The target is bacterial General stress protein 14.

Target sequence: MKKEEKTLVILVHPDIEKSVINKRWVEELQKYPDQYNIHNLYKAYPDEKLDIEREQMLIEAFDKIVFQFPFYWFSAPPLLKKWLDDVLVYGWAYGSKSGYKFAEKKVALAISVGIDEEEYSEAGIYSYTLKELTTPFELTFKYIKADYKPLYAYYGIERNASPEWIEKSIPTYIEFLEKM

Starting minibinder sequence: NLSEKEIIELFLKELKEEYPEVVFSKDSKRRLTKIFMILLDMDNKNLGEAGYSDEYIFNVALSIVYDFIDAVGPGGLDEFFAGRDEDEKKRKSN

Co-folded model of the target and the binder:
């Protein structure tokens, strides 16, 4: 029988208690701890001083990695960028003798977006899709030979933050995690 | 309820029972124990507040370690871990 893939969800939210959507996603994942393991990056590192070996060992232990974060200033919270810079080093993530420790792992982004999806389009106010705005992540993970999967995004949180709107994300978020 | 020492002893006991024909080197046991303790800390922080028992959380972390060992292969662990040690020594000597 095939082993069920386990997913590491790296939560990168500077103030999760103020995020109804990201908190709700975490609560749903906590119902399935044999499938989803949550690493709350800001909680683990309140001083933002990453333990590089710890992060590398966590990555090594999982077949599927998801970075879950809010879309701030057309990007991610700053600790995610610091994580990429500090953790994805020569000799571990890339380089002729590194073993490419991230290679072939499935990786994707799960992004909560305040503004409506249509504004992130050629015809919208921001002119670019989330896929286009996240190409630096795509290039990063492909460079280290990860199996980069299509991102998940849920939009309109700022204007449509009703409990009903938030609950509609759950089936699609879970489907994304299962199929990635 | 259990001390860190007792948790590690239980982990090593479970490891031996799951892989009874594998002889883990001292270094591999140390590294696997570190991975386990990291996973257990993460899972305690995430699942303890969600109402899961200590025993269940222990087994969640343990299951992840087993998947790791199976993915690398028990015979490949020493080689897998050796590269990390060489990188650490090189960085400190420079």
């Amino acid at each position: 029988m095939k082993k069920e893939e386990k997913t590491l969800v790296i939560l990168v939210h500077p103030d999760i208690e103020k995020s109804v959507i990201n908190k709700r996603w975490v609560e749903e994942l906590q119902k399935y701890p044999d499938q989803y393991n949550i690493h709350n990056l800001y909680k683990a590192y309140p001083d933002e001083k990453l333990d590089i070996e710890r992060e590398q060992m966590l990555i090594e232990a999982f077949d599927k990695i998801v970075f879950q974060f809010p879309f701030y200033w057309f990007s991610a919270p700053p600790l995610l960028k610091k994580w990429l810079d500090d953790v994805l080093v020569y000799g571990w993530a890339y380089g002729s003798k590194s073993g490419y420790k991230f290679a072939e792992k499935k990786v994707a982004l799960a992004i909560s977006v305040g503004i409506d999806e249509e504004e992130y389009s050629e015809a919208g106010i921001y002119s670019y899709t989330l896929k286009e705005l996240t190409t630096p992540f795509e290039l990063t993970f492909k460079y280290i030979k990860a199996d980069y999967k299509p991102l998940y995004a849920y939009y309109g949180i700022e204007r449509n933050a009703s409990p009903e709107w938030i609950e509609k994300s759950i089936p699609t978020y879970i489907e994304f995690l299962e199929k990635m | 309820n259990l001390s860190e020492k007792e948790i590690i002893e239980l982990f090593l006991k479970e490891l031996k029972e799951e892989y009874p024909e594998v002889v883990f080197s001292k270094d591999s046991k140390r590294r696997l124990t570190k991975i386990f303790m990291i996973l257990l800390d993460m899972d305690n922080k995430n699942l303890g507040e969600a109402g899961y028992s200590d025993e269940y959380i222990f087994n969640v972390a343990l299951s992840i370690v087993y998947d790791f060992i199976d993915a690398v292969g028990p015979g490949g662990l020493d080689e897998f871990f050796a590269g990390r040690d060489e990188d650490e020594k090189k960085r400190k000597s420079n």

All structures, and every gain, loss or lack of change described here, are computed rather than measured.

## Design 1: I35L

The mutation I35L, in helix 2 of the binder, ranks higher than the starting design. Isoleucine rests against target M57, and leucine keeps that contact while also reaching target A61. The two side chains are the same size, but leucine branches farther from the backbone, which probably fits this nonpolar patch better and also suits a helix. This design becomes the template, the sequence on which further mutations are made.

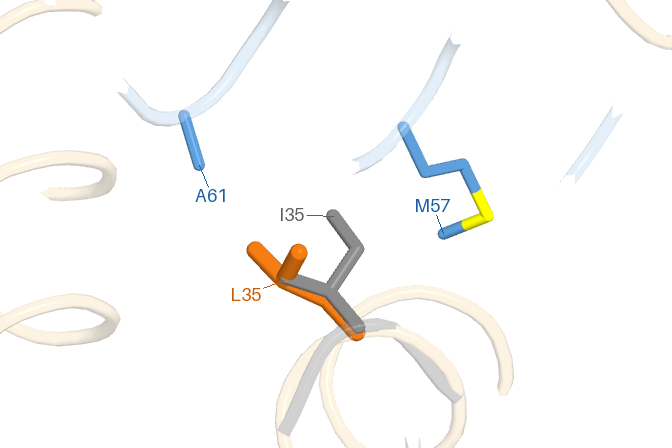
Binder mutation I35L beside target M57 and A61, with the old side chain in gray, the new one in orange and target residues in blue. Only one of the repeated predictions is pictured each time, with dashes for its possible hydrogen bonds; the text goes by what most predictions agree on, which may be fewer bonds.

## Design 2: D54S

With D54S in binder helix 3, the design ranks level with the template. Neither aspartate nor serine makes a lasting contact with the target, so the lost charge appears to matter little. The template keeps D54.

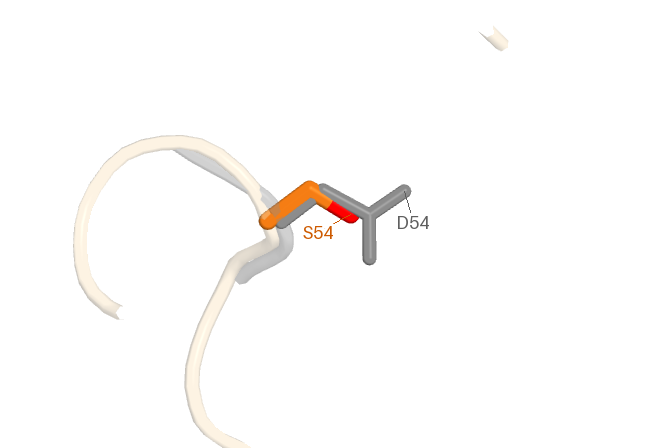
Binder mutation D54S, with no target residue near enough to be drawn.

## Design 3: L35F/D41N/F80H

Combining L35F/D41N in helix 2 with F80H in helix 4 gives a design that is inferior by the score. Binder F35 lies against target M57 and L58 but gives up A61. Neutral N41 loses the salt bridge to target R54, and H80 hydrogen bonds to target E60 where phenylalanine packed against it.

Other contacts shift too: binder K34 moves its salt bridge from target E53 to D51, and binder K34 and I38 leave target M57 as binder F68 meets it. Crowding by the ring at 35 and the missing charge at 41 are both plausible causes, but neither is tested alone. The mutations are discarded.

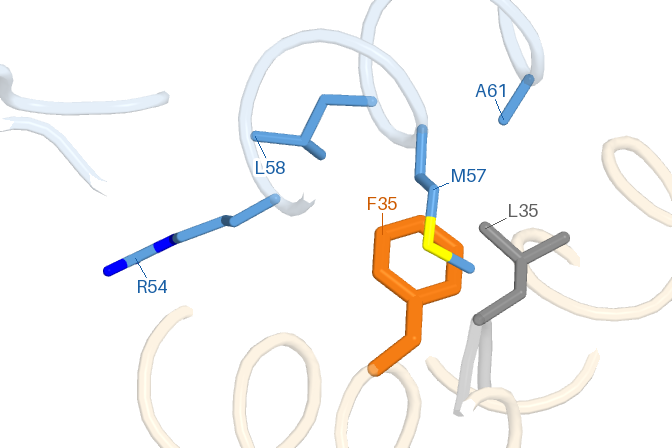
Binder mutation L35F among target R54, M57, L58 and A61.

## Design 4: I64Q

I64Q, in helix 3, leaves the ranking about where it was. Glutamine lies against target K6 and F62 just as isoleucine does, so its methylene groups may supply enough packing despite the polar tip. I64 stays in the template.

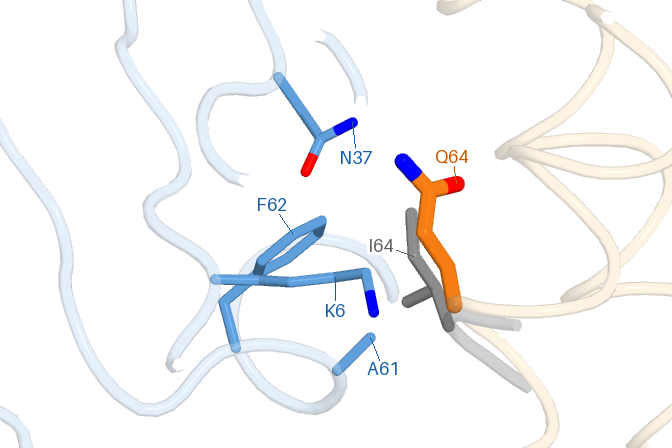
Binder mutation I64Q with target K6, N37, A61 and F62.

## Design 5: K34Y

The helix 2 mutation K34Y is neither superior nor inferior by the score. Lysine forms a salt bridge with target E53 and leans on M57. Tyrosine instead lies along target E53, R54 and M57 and hydrogen bonds to the R54 backbone. Elsewhere, binder I38 loses target M57, binder L39 gains target L58, and binder D67 and D70 pair with target K3. These gains and losses seem to cancel, and K34 is retained.

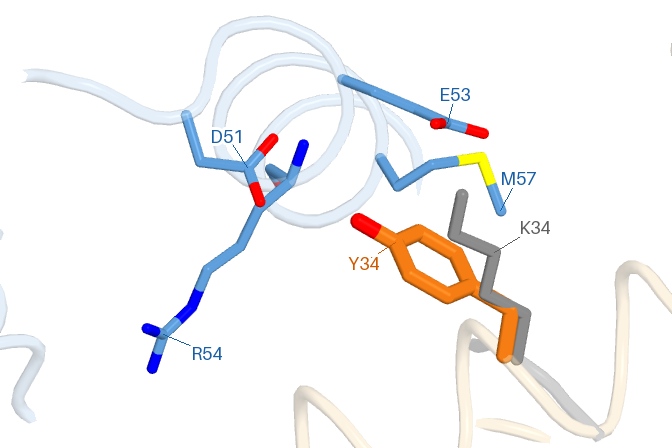
Binder mutation K34Y near target D51, E53, R54 and M57.

## Design 6: K34A/D41G/F80L

K34A/D41G/F80L, spanning helices 2 and 4, ranks far lower than the template. The binder cannot be placed reliably on the target, so there are no new contacts to interpret. In the template, binder K34 and D41 form salt bridges with target E53 and R54, and binder F80 rests on target E60. Removing both charges while putting a flexible glycine into a helix could explain the drop, though the blame cannot be divided. None of these mutations is kept.

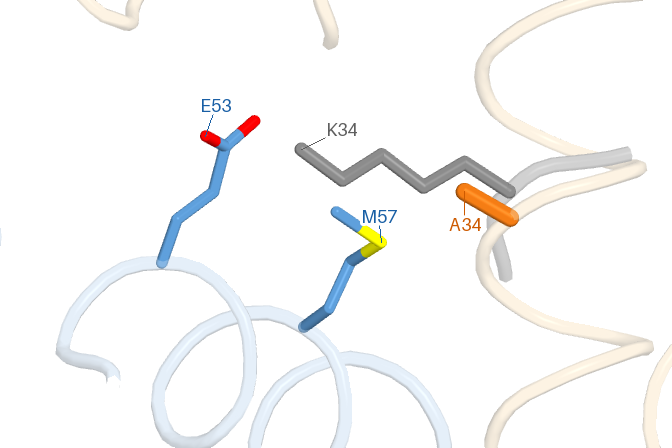
Binder mutation K34A with target E53 and M57.

## Design 7: D67N

D67N in helix 3 ranks about the same as the template. The salt bridge to target K6 becomes a simple packing contact, while binder I64, F80 and R91 pick up target A61, K101 and V89, respectively. Either the charge pair contributes little or the added contacts offset its loss. The template is unchanged.

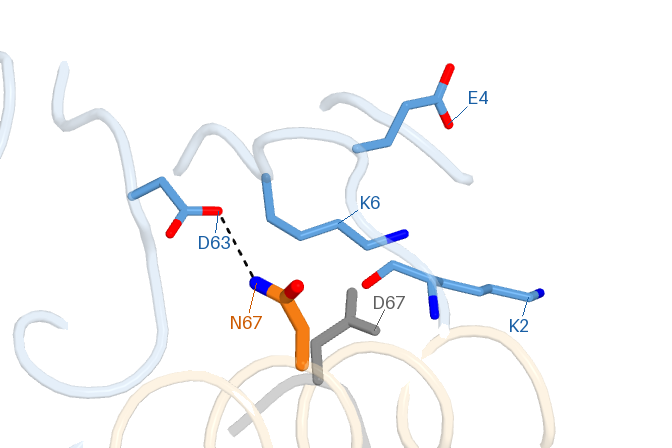
Binder mutation D67N near target K2, E4, K6 and D63.

## Design 8: F80L

On its own, F80L in helix 4 is neutral by the score. The smaller leucine loses the ring's contact with target E60 and finds no stable replacement, so that contact looks dispensable. F80L alone is therefore unlikely to explain the large drop in design 6. F80 remains.

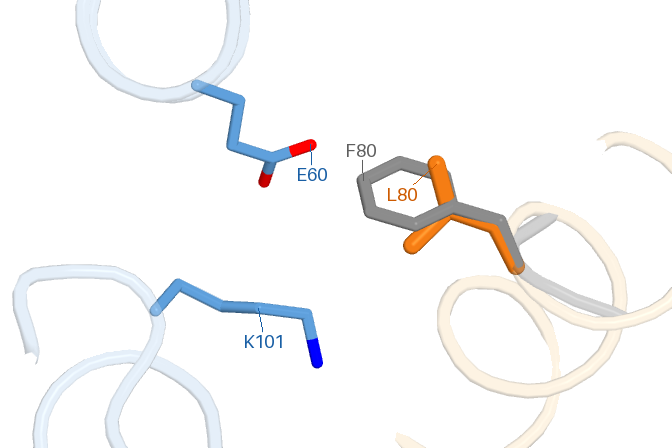
Binder mutation F80L beside target E60 and K101.

## Design 9: Y52F/S63N/D67P

Y52F, in the loop after helix 2, together with S63N/D67P in helix 3, ranks on a par with the template. Binder F52 still covers target P33 but lacks the hydroxyl that bonded to the backbone of target Q30. Binder N63 and P67 only graze target K6, giving up a hydrogen bond and a salt bridge. New packing appears between binder K45 and target K43, and between binder I64 and target N37.

Lost polar bonds and a proline in a helix would usually carry a cost, and the contacts do not clearly explain why they are tolerated here. The mutations are not carried forward.

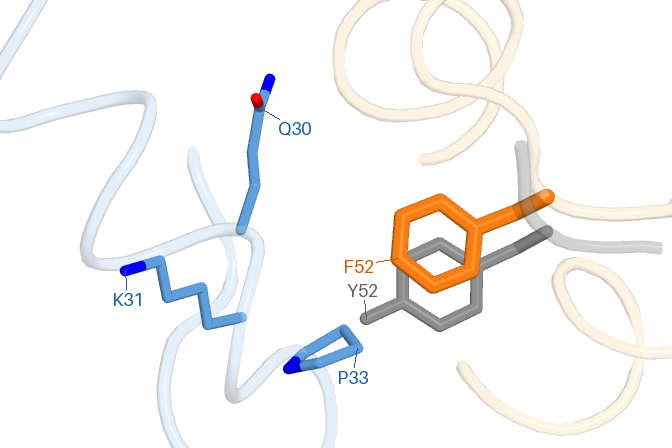
Binder mutation Y52F with target Q30, K31 and P33.

## Design 10: L35A/K45R/I64M

By the score, L35A/K45R/I64M in helices 2 and 3 is far inferior to the template. Binder A35 still touches target M57 but falls short of A61. R45 trades a backbone hydrogen bond with target K43 for packing on A44, and its positive charge remains close to target R54. M64 keeps target F62 and exchanges K6 for N37.

Binder R31, S63 and F80 also lose their respective contacts with target E53, K6 and E60, although binder R91 gains target V89. A gap left by alanine at 35 would agree with design 1, but the other mutations may share responsibility. The template stands.

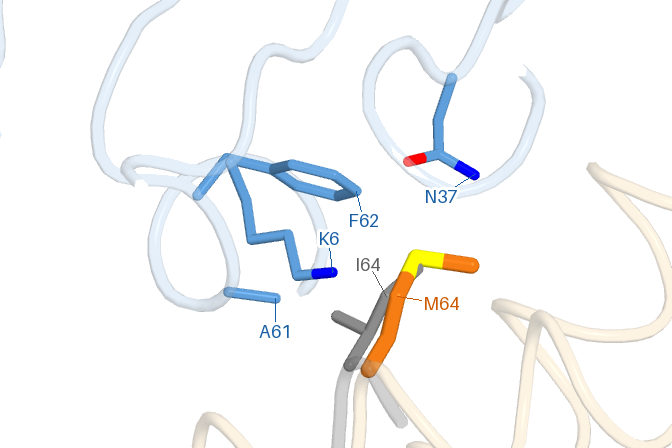
Binder mutation I64M among target K6, N37, A61 and F62.

## Design 11: E49Y

E49Y, near the end of helix 2, ranks lower. In the template, the glutamate only brushes target K43, and tyrosine makes no consistent contact, while binder F80 gains target K101. These small changes do not readily explain the result. E49 does form a salt bridge with target K43 in the starting design, so lost charge attraction is one possibility. E49 is kept.

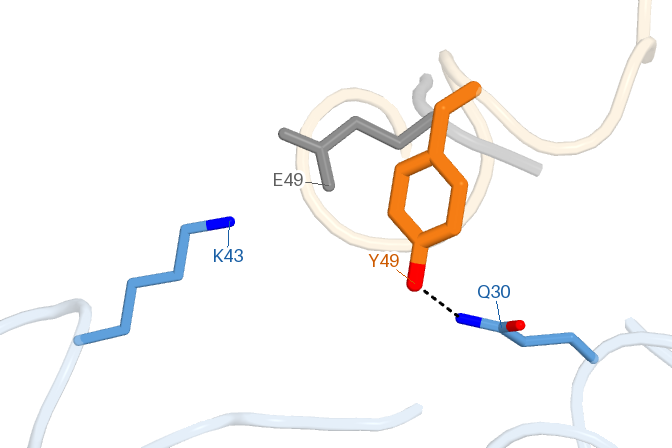
Binder mutation E49Y near target Q30 and K43.

## Design 12: D87L

Introducing D87L in helix 4 makes no appreciable difference to the rank. Aspartate hardly reaches target G91, whereas leucine settles against both G91 and W92, and binder D67 gains a salt bridge with target K3. Leucine is a chemically reasonable neighbor for tryptophan, but added contact need not improve a design. The template keeps D87.

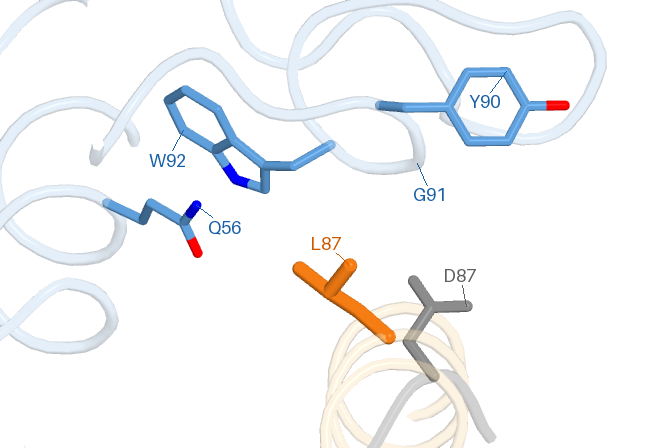
Binder mutation D87L with target Q56, Y90, G91 and W92.

## Design 13: R91K

R91K, also in helix 4, ranks alongside the template. Arginine skims target V89 and Y90, and the shorter lysine keeps the charge without holding any contact. There seems to be little to lose here, and the mutation is not adopted.

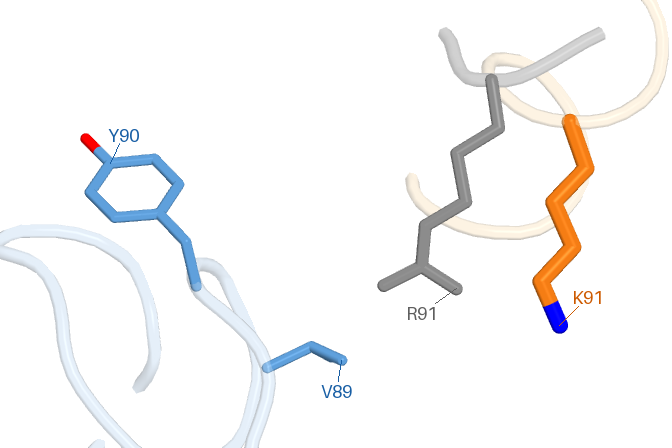
Binder mutation R91K beside target V89 and Y90.

## Design 14: Y56K

Y56K in helix 3 is superior by the score. Tyrosine rests on target P33, whereas lysine forms a salt bridge with the neighboring target D34. Binder F80 also gains contact with target K101. Because binder L47, Y52 and V60 already surround target P33, pairing with the acidic residue of this loop is probably worth more than further packing on the proline. The new template carries I35L/Y56K.

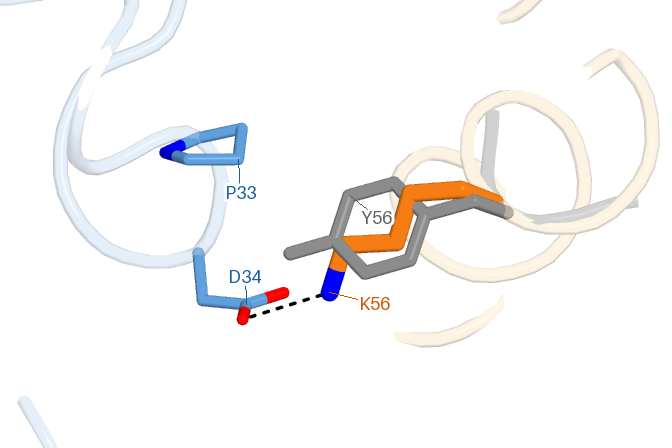
Binder mutation Y56K with target P33 and D34.

## Design 15: K45D

Reversing a charge in helix 2 with K45D leaves the score essentially unchanged. Lysine makes a backbone hydrogen bond with target K43 but sits near the likewise positive target R54. Aspartate removes that repulsion and retains only a glancing contact with K43, so the effects may balance. The template keeps K45.

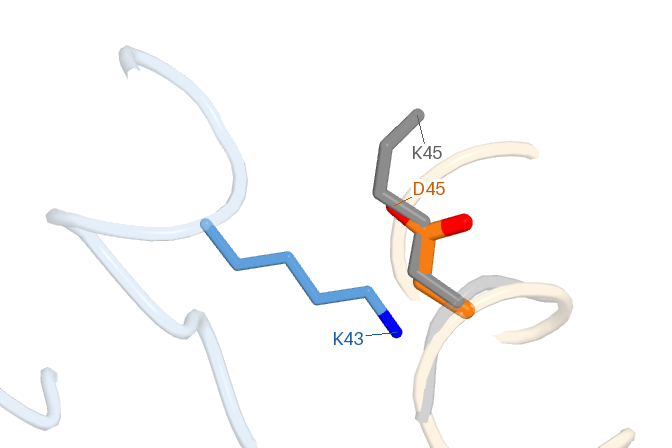
Binder mutation K45D beside target K43.

## Design 16: R31W/K45D/D87L

R31W/K45D in helix 2, combined with D87L in helix 4, ranks higher than the template. Binder W31 replaces a salt bridge to target E53 with packing across E53 and M57, and binder R91 now supplies a salt bridge to E53. D45 again removes the like charge near target R54 while only grazing K43. At binder position 87, contact moves from target G91 to W92.

K45D alone is neutral on this template, as is D87L on the previous one. That makes the broad tryptophan ring a plausible contributor, but R31W is never tested alone, and the gain may depend on the combination. All three mutations are kept.

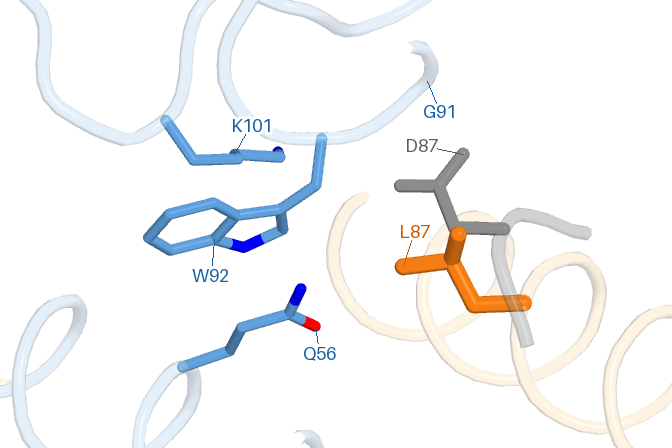
Binder mutation D87L among target Q56, G91, W92 and K101.

## What the target favors

The best design overall is design 16, which carries R31W/I35L/K45D/Y56K/D87L. It ranks far higher than the start, and its interface is predicted with confidence.

Final sequence: NLSEKEIIELFLKELKEEYPEVVFSKDSKRWLTKLFMILLDMDNDNLGEAGYSDEKIFNVALSIVYDFIDAVGPGGLDEFFAGRDELEKKRKSN

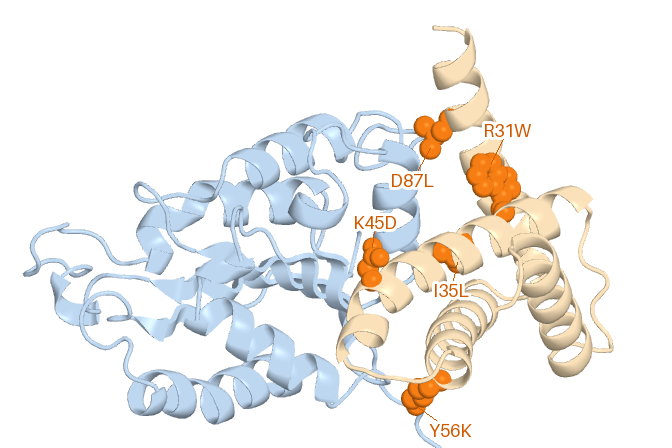
The whole final complex, with the target in pale blue, the binder in pale orange and side chains that differ from the start as orange spheres.

The predictions favor a nonpolar face on binder helix 2 against target M57, L58, A61 and F62. Leucine is the best residue tried at binder position 35, where it spans target M57 and A61. Binder I38, L39 and M42 complete this face, although they are never varied. W31 extends it and L87 meets target W92, a pair favored in combination with D45.

Around this core, the models favor complementary charges: binder K56 for target D34, binder E49 for target K43 and, on less direct evidence, binder D41 for target R54. Binder positions 34, 54, 64, 67, 80 and 91 each tolerate the single substitution tried, without benefit.

For predicted affinity, the changes to avoid are tyrosine in place of binder E49, combinations that make position 35 much smaller or bulkier, and combinations that strip helix 2 of its salt bridges to target E53 and R54.